# Designing a minibinder for a Bacillota STAS protein

The target is the sulfate transporter/antisigma-factor antagonist STAS from Bacillota.

Target sequence: MVNRVVPTIKLYDYLIVPIQIELDDTTVEAMQEQILNEIDEKRIKGLIIDVSMVEIIDSYISYTLTETAAMAKMMGCNTVICGIQPTVALTLAQNGG

Starting binder: SIDEELEEFVEKAKKFFEDRGFDVEVTETRNGNRVVAVVDAENDDGKEYRVVIIITEEDGEIEVLIIIANAGNKETDEDRLFMLLLAIALLA

All structures and binding outcomes here are computed, not measured.

## The second helix and fourth strand

Problem: Binder M83, in the second helix, rests against target C82. What does M83→Q do?

Solution: The modelled interaction gets stronger, and this candidate becomes the working design. Q83 hydrogen bonds to the backbone of target G83, so the gain probably comes from an amide satisfying a polar group that methionine cannot.

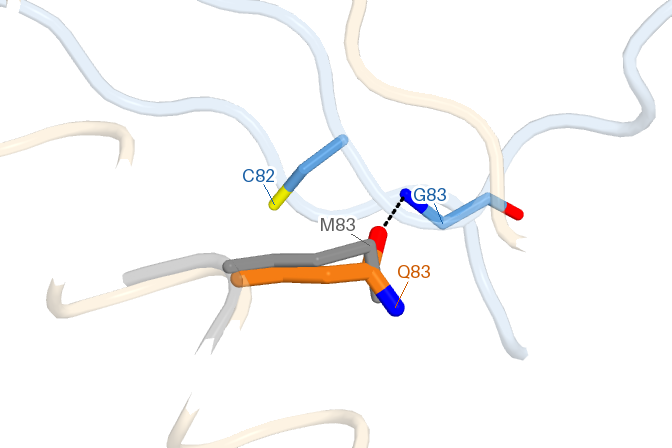
Binder M83→Q beside target C82 and G83, with the old side chain in gray, the new in orange and target residues in blue. Dashes in these pictures mark polar contacts in a single prediction; the text follows the consensus of the predictions, so the two can differ.

Problem: In the binder's fourth strand, I68 contacts target V80 and C82 and makes backbone hydrogen bonds with I81 and G83, while A69 meets target I84, Q85 and P86. How do I68→K and A69→F fare?

Solution: Predicted affinity falls, so both are dropped. The binder shifts: K68 only grazes target I84 and P86, F69 meets P86, and binder I66 loses its backbone bond to target T79. Charge in a hydrophobic site, extra bulk, or both may disrupt the strand pairing.

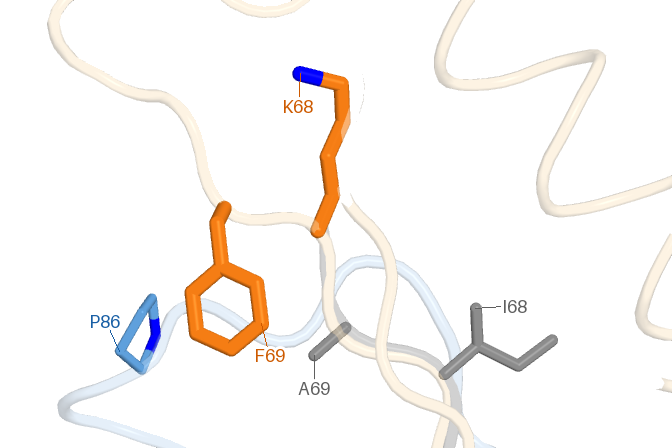
Binder I68→K and A69→F near target P86, with the old binder laid onto the new pose.

Problem: Binder I66 pairs with the backbone of target T79 and I81 and touches V80. In the second helix, binder R80 forms a salt bridge with target D50 and a hydrogen bond with S52. What follows from I66→L and R80→Y?

Solution: Predicted binding holds steady, and the working design stays. L66 keeps isoleucine's contacts, while Y80 simply leans on target D50. The salt bridge appears dispensable in this combination.

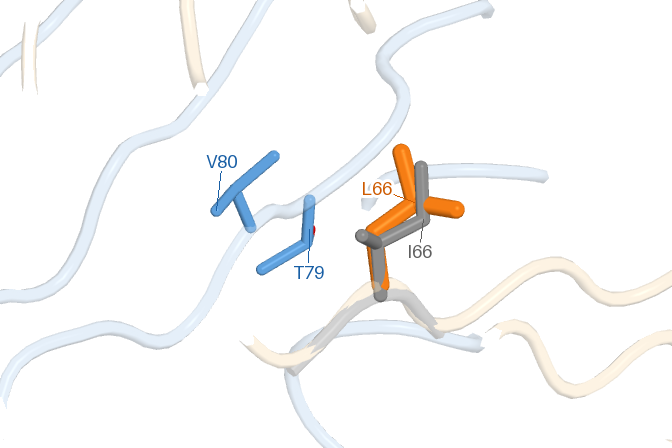
Binder I66→L beside target T79 and V80.

Problem: Binder R34, in the second strand, hydrogen bonds to the backbone of target A93, and binder I62 brushes target K73. What if R34→T and I62→V accompany I66→L?

Solution: Again there is no clear predicted change, and nothing is kept. T34 loses steady contact, V62 still brushes K73, and L66 preserves the pairing. Backbone bonds probably matter more at position 66 than the side chain's branching.

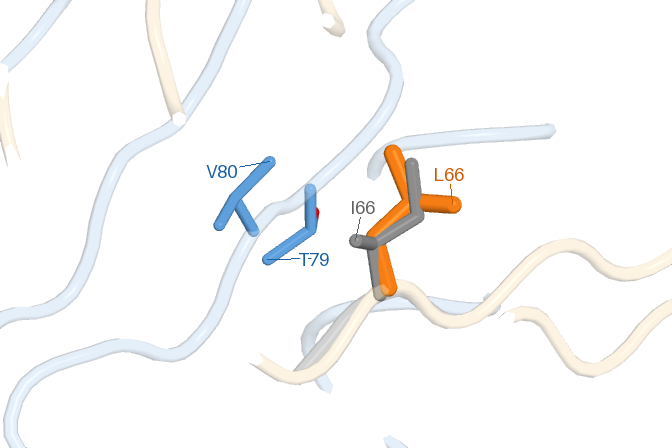
Binder I66→L next to target T79 and V80.

## Along the fourth strand

Problem: Binder F9, in the first helix, grazes target N78. Binder I67 lies against target I84, A89 and L92, and N70 skims target I84 and P86. What comes of F9→T, I67→L and N70→V?

Solution: The candidate is predicted to bind far worse and is discarded. It has no reliable placement on the target, so contacts cannot explain the loss. Removing the aromatic F9 might disturb the binder's own fold, but no replacement can be singled out.

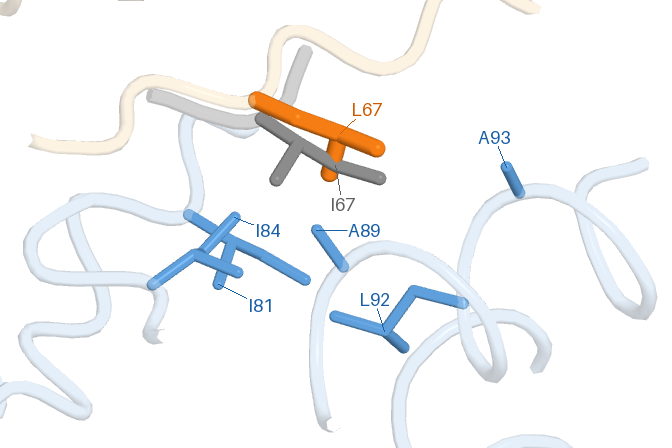
Binder I67→L with target I81, I84, A89, L92 and A93.

Problem: Binder E63 rests on target A70. Does E63→G matter?

Solution: Predicted affinity is essentially unchanged, and glutamate stays. G63 makes only a faint contact with target K73, suggesting that the packing against A70 contributes little.

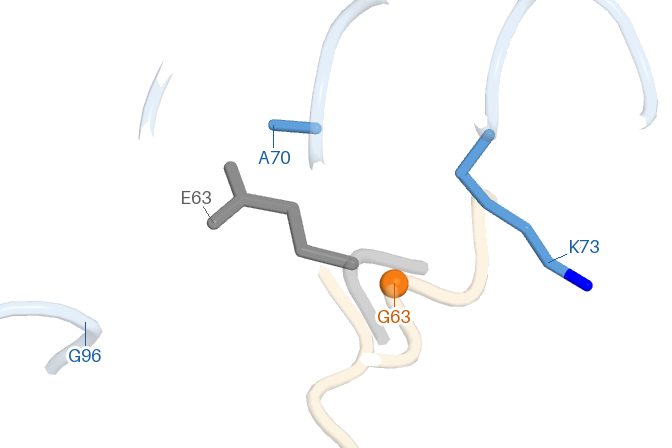
Binder E63→G with target A70, K73 and G96.

Problem: Binder L65 contacts target T66 and I81. Binder V26, in the first strand, has no steady target contact, and the terminal A92 brushes target Y14. What about V26→I, L65→M and A92→Q?

Solution: The modelled interaction stays level, so none is adopted. M65 also reaches target A69, while I26 and Q92 add no contacts. Either flexible methionine or leucine seems to suit this hydrophobic spot.

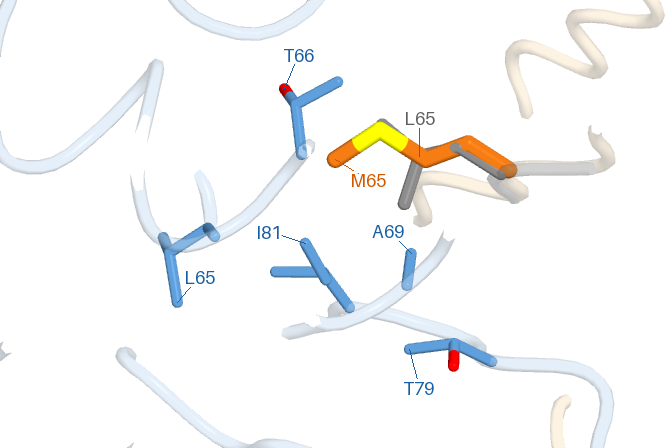
Binder L65→M among target L65, T66, A69, T79 and I81.

## The helical face and neighboring loops

Problem: In the binder's second helix, L84 covers target I16 and I48, and L91 nestles among target Y14, G46, I48, N78 and V80. Binder E75, in a loop, skims target S52 and G83. How do E75→Q, L84→M and L91→F perform?

Solution: They bring a predicted loss and are set aside. Q75 and M84 keep the same partners, while F91 adds target L47 and T79. The ring may crowd a site that fits leucine, although the contacts alone do not explain the result.

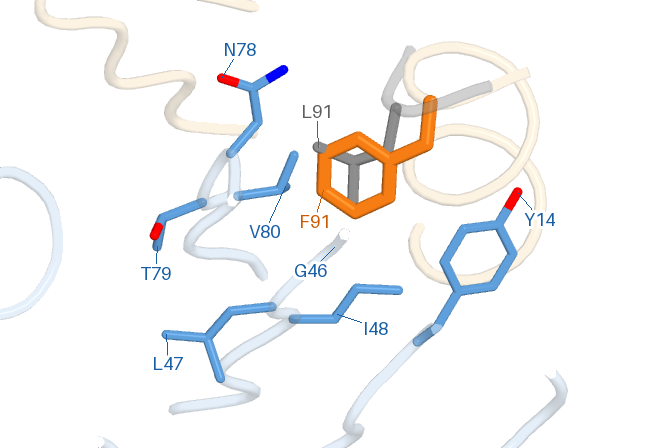
Binder L91→F among target Y14, G46, L47, I48, N78, T79 and V80.

Problem: Binder N70 only skims target I84 and P86. What does N70→R change?

Solution: Predicted binding hardly moves, and asparagine remains. Arginine makes the same light contacts, apparently finding no partner for its charge.

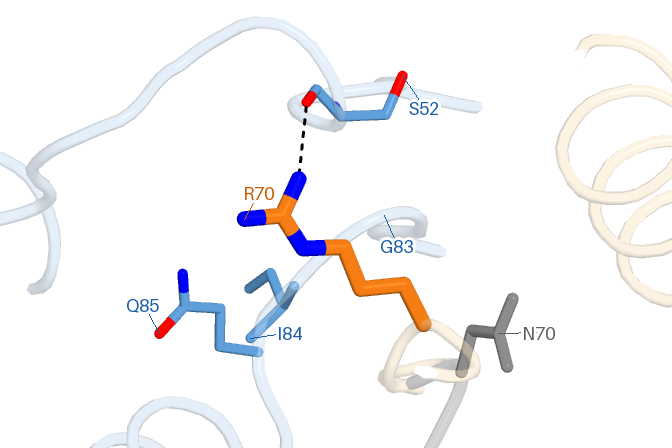
Binder N70→R near target S52, G83, I84 and Q85.

Problem: Binder E61 and I62, early in the fourth strand, graze target M74 and K73 respectively, and binder L84 covers target I16 and I48. What happens with E61→D, I62→V and L84→V?

Solution: There is neither a predicted gain nor a loss, and the working design stands. D61 loses contact, V62 still grazes K73, and V84 only lightly meets target I16, I48, D50 and C82. Binder Q83 now packs against target C82, perhaps compensating for the smaller valine.

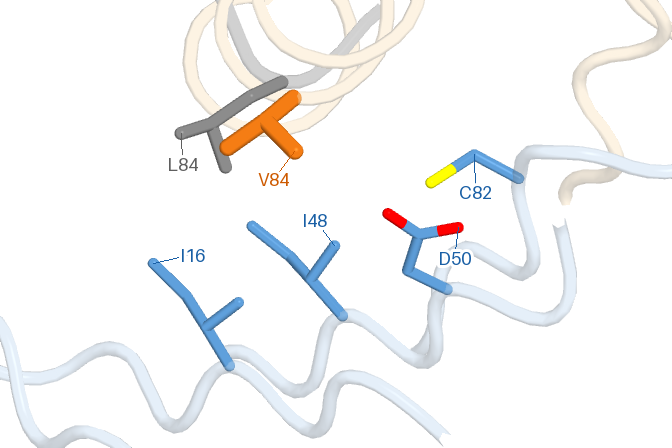
Binder L84→V with target I16, I48, D50 and C82.

Problem: Binder A71, in a loop, touches target P86. What is the effect of A71→L?

Solution: Predicted affinity stays about the same, so alanine is retained. L71 also touches P86. Binder I68 gains a backbone bond to target I84 while binder A69 loses P86, possibly an even trade.

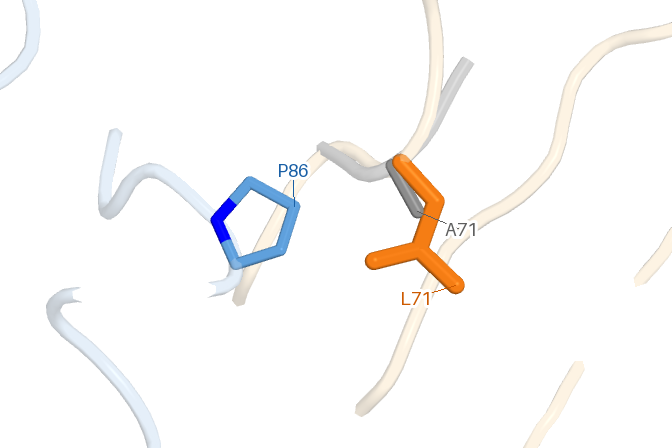
Binder A71→L beside target P86.

Problem: Binder E61 grazes target M74, E63 rests on target A70, and L84 covers target I16 and I48. What do E61→R, E63→N and L84→Y do together?

Solution: They are predicted to stabilize the complex, and all enter the working design. R61 packs against M74 and N63 keeps A70. Y84 lies against target I16, D50 and C82 and hydrogen bonds to D50. Tyrosine plausibly suits this border between hydrophobic and acidic surface, offering a hydroxyl that leucine, methionine and valine lack, but its share of the gain is not isolated.

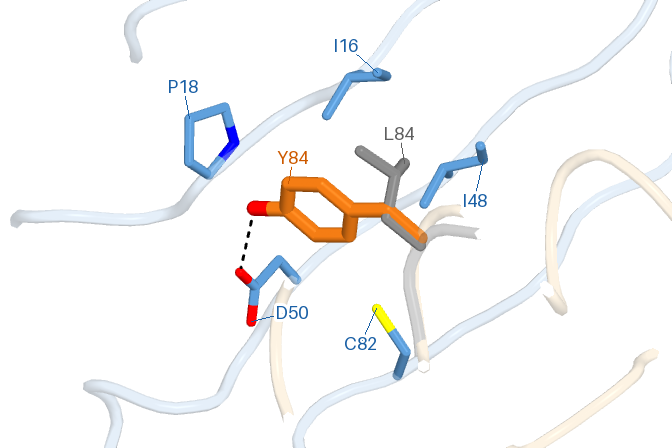
Binder L84→Y with target I16, P18, I48, D50 and C82.

Problem: Binder E5, in the first helix, forms a salt bridge with target K73, and F9 grazes target N78. Binder A87, in the second helix, sits against target I48 and V80. How do E5→R, F9→W and A87→N fare?

Solution: Predicted affinity falls sharply, and the candidate is dropped. No dependable complex emerges, so explanations are tentative. R5 could repel K73, N87 could bury a polar group against hydrophobic residues, and W9 could strain the binder's fold.

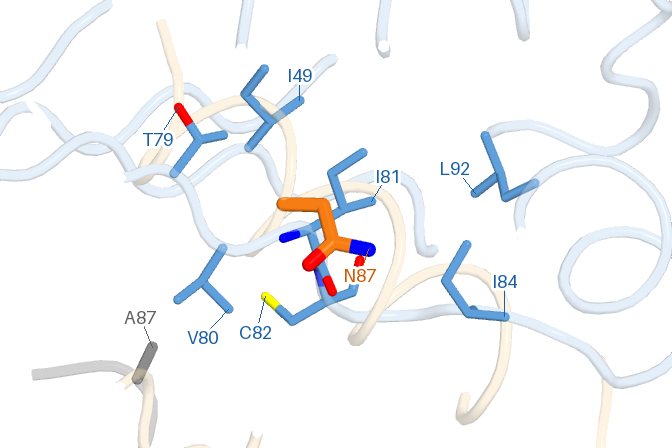
Binder A87→N laid onto the earlier design's pose, with target I49, T79, V80, I81, C82, I84 and L92.

## The target helix from P86 to A93

Problem: Binder R50, in the third strand, has no steady target contact, while binder I67 presses on target I84 and L92. What results from R50→M and I67→A?

Solution: The candidate is predicted to bind better and becomes the working design. M50 packs against target P86 and L90, while A67 lightly touches target I81, I84 and A89. Binder V36, V52 and I54 gain contacts with target A93, A89 and L92 respectively. The smaller alanine may let this helix settle onto the binder's sheet as methionine extends the hydrophobic surface, though their effects are not separated.

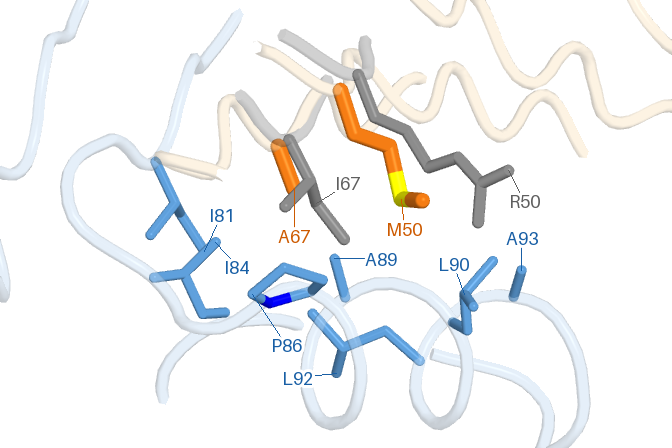
Binder I67→A and R50→M with target I81, I84, P86, A89, L90, L92 and A93.

Problem: Binder M50 contacts target P86 and L90, N63 meets target A70, and A67 lightly touches target I81, I84 and A89. What about M50→G, N63→S and A67→M?

Solution: The modelled interaction gets much weaker, so none is kept. G50 and S63 have no steady contacts, and M67 lies against target I84 and Q85. Binder R34 and V36 lose target A93, and binder E75 approaches the like-charged target D50. Removing methionine at 50 while adding bulk at 67 probably unseats the target helix.

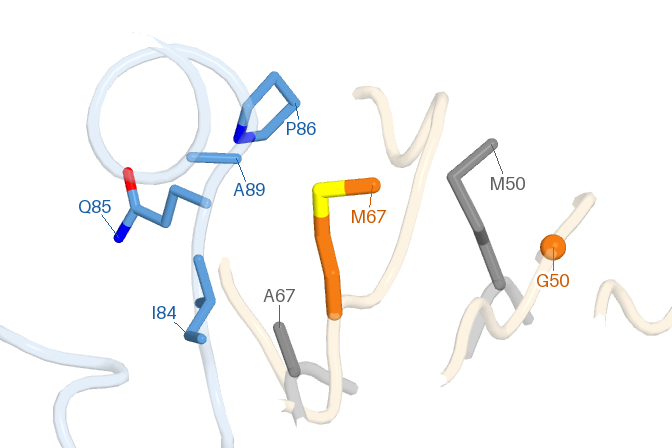
Binder A67→M and M50→G near target I84, Q85, P86 and A89, with the old binder laid onto the new pose.

Problem: Binder A67 skims target I81, I84 and A89, binder A69 rests on target I84 and P86, and binder A92 brushes target Y14. What do A67→S, A69→S and A92→V bring?

Solution: Predicted binding is comparable, and the working design is unchanged. S67 and V92 keep their light contacts. S69 retains P86 and hydrogen bonds to the backbone of target I84, but binder V52 and R61 lose target A89 and M74. Serine seems small enough for both strand positions.

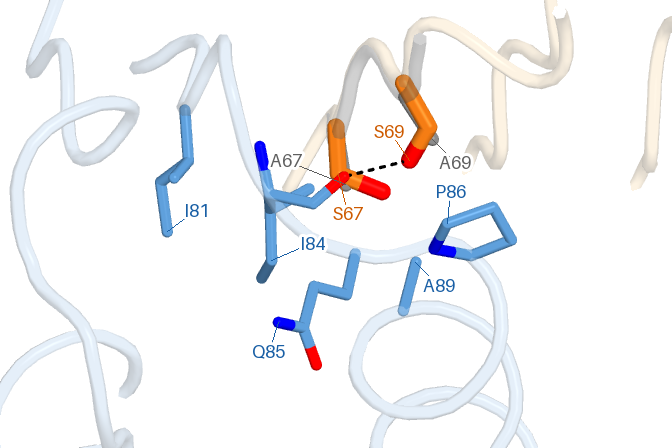
Binder A69→S and A67→S with target I81, I84, Q85, P86 and A89.

## What this target wants

The best design carries R50→M, E61→R, E63→N, I67→A, M83→Q and L84→Y, and is predicted to bind far better than the starting binder.

Final binder: SIDEELEEFVEKAKKFFEDRGFDVEVTETRNGNRVVAVVDAENDDGKEYMVVIIITEEDGRINVLIAIANAGNKETDEDRLFQYLLAIALLA

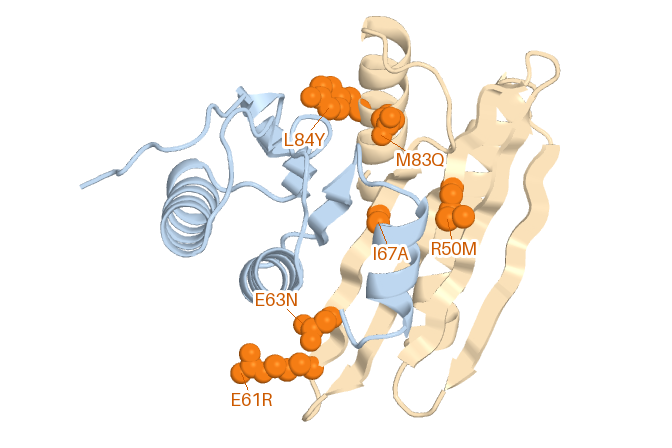
The whole final complex, with the target in pale blue, the binder in pale orange and side chains that differ from the start as orange spheres.

The predictions favor a binder strand that pairs with the target backbone from T79 to I84, with aliphatic side chains at binder positions 65, 66 and 68. Alanine or serine fits at 67 and 69, alongside a hydrophobic surface of binder V36, M50, V52 and I54 that receives the target's P86–A93 helix.

On the binder's second helix, they favor A87, I88 and L91 against the patch around target Y14, I48 and V80. At its polar rim, binder Q83 bonds to the backbone of target G83, the only gain traced to a single replacement, and binder Y84 bonds to target D50.

Changes to avoid, each seen only in combinations with a predicted loss, include charge at binder 68, bulk at 69 or 91, a return to large side chains at 67, glycine at 50, asparagine at 87, charge reversal at 5 and replacement of F9.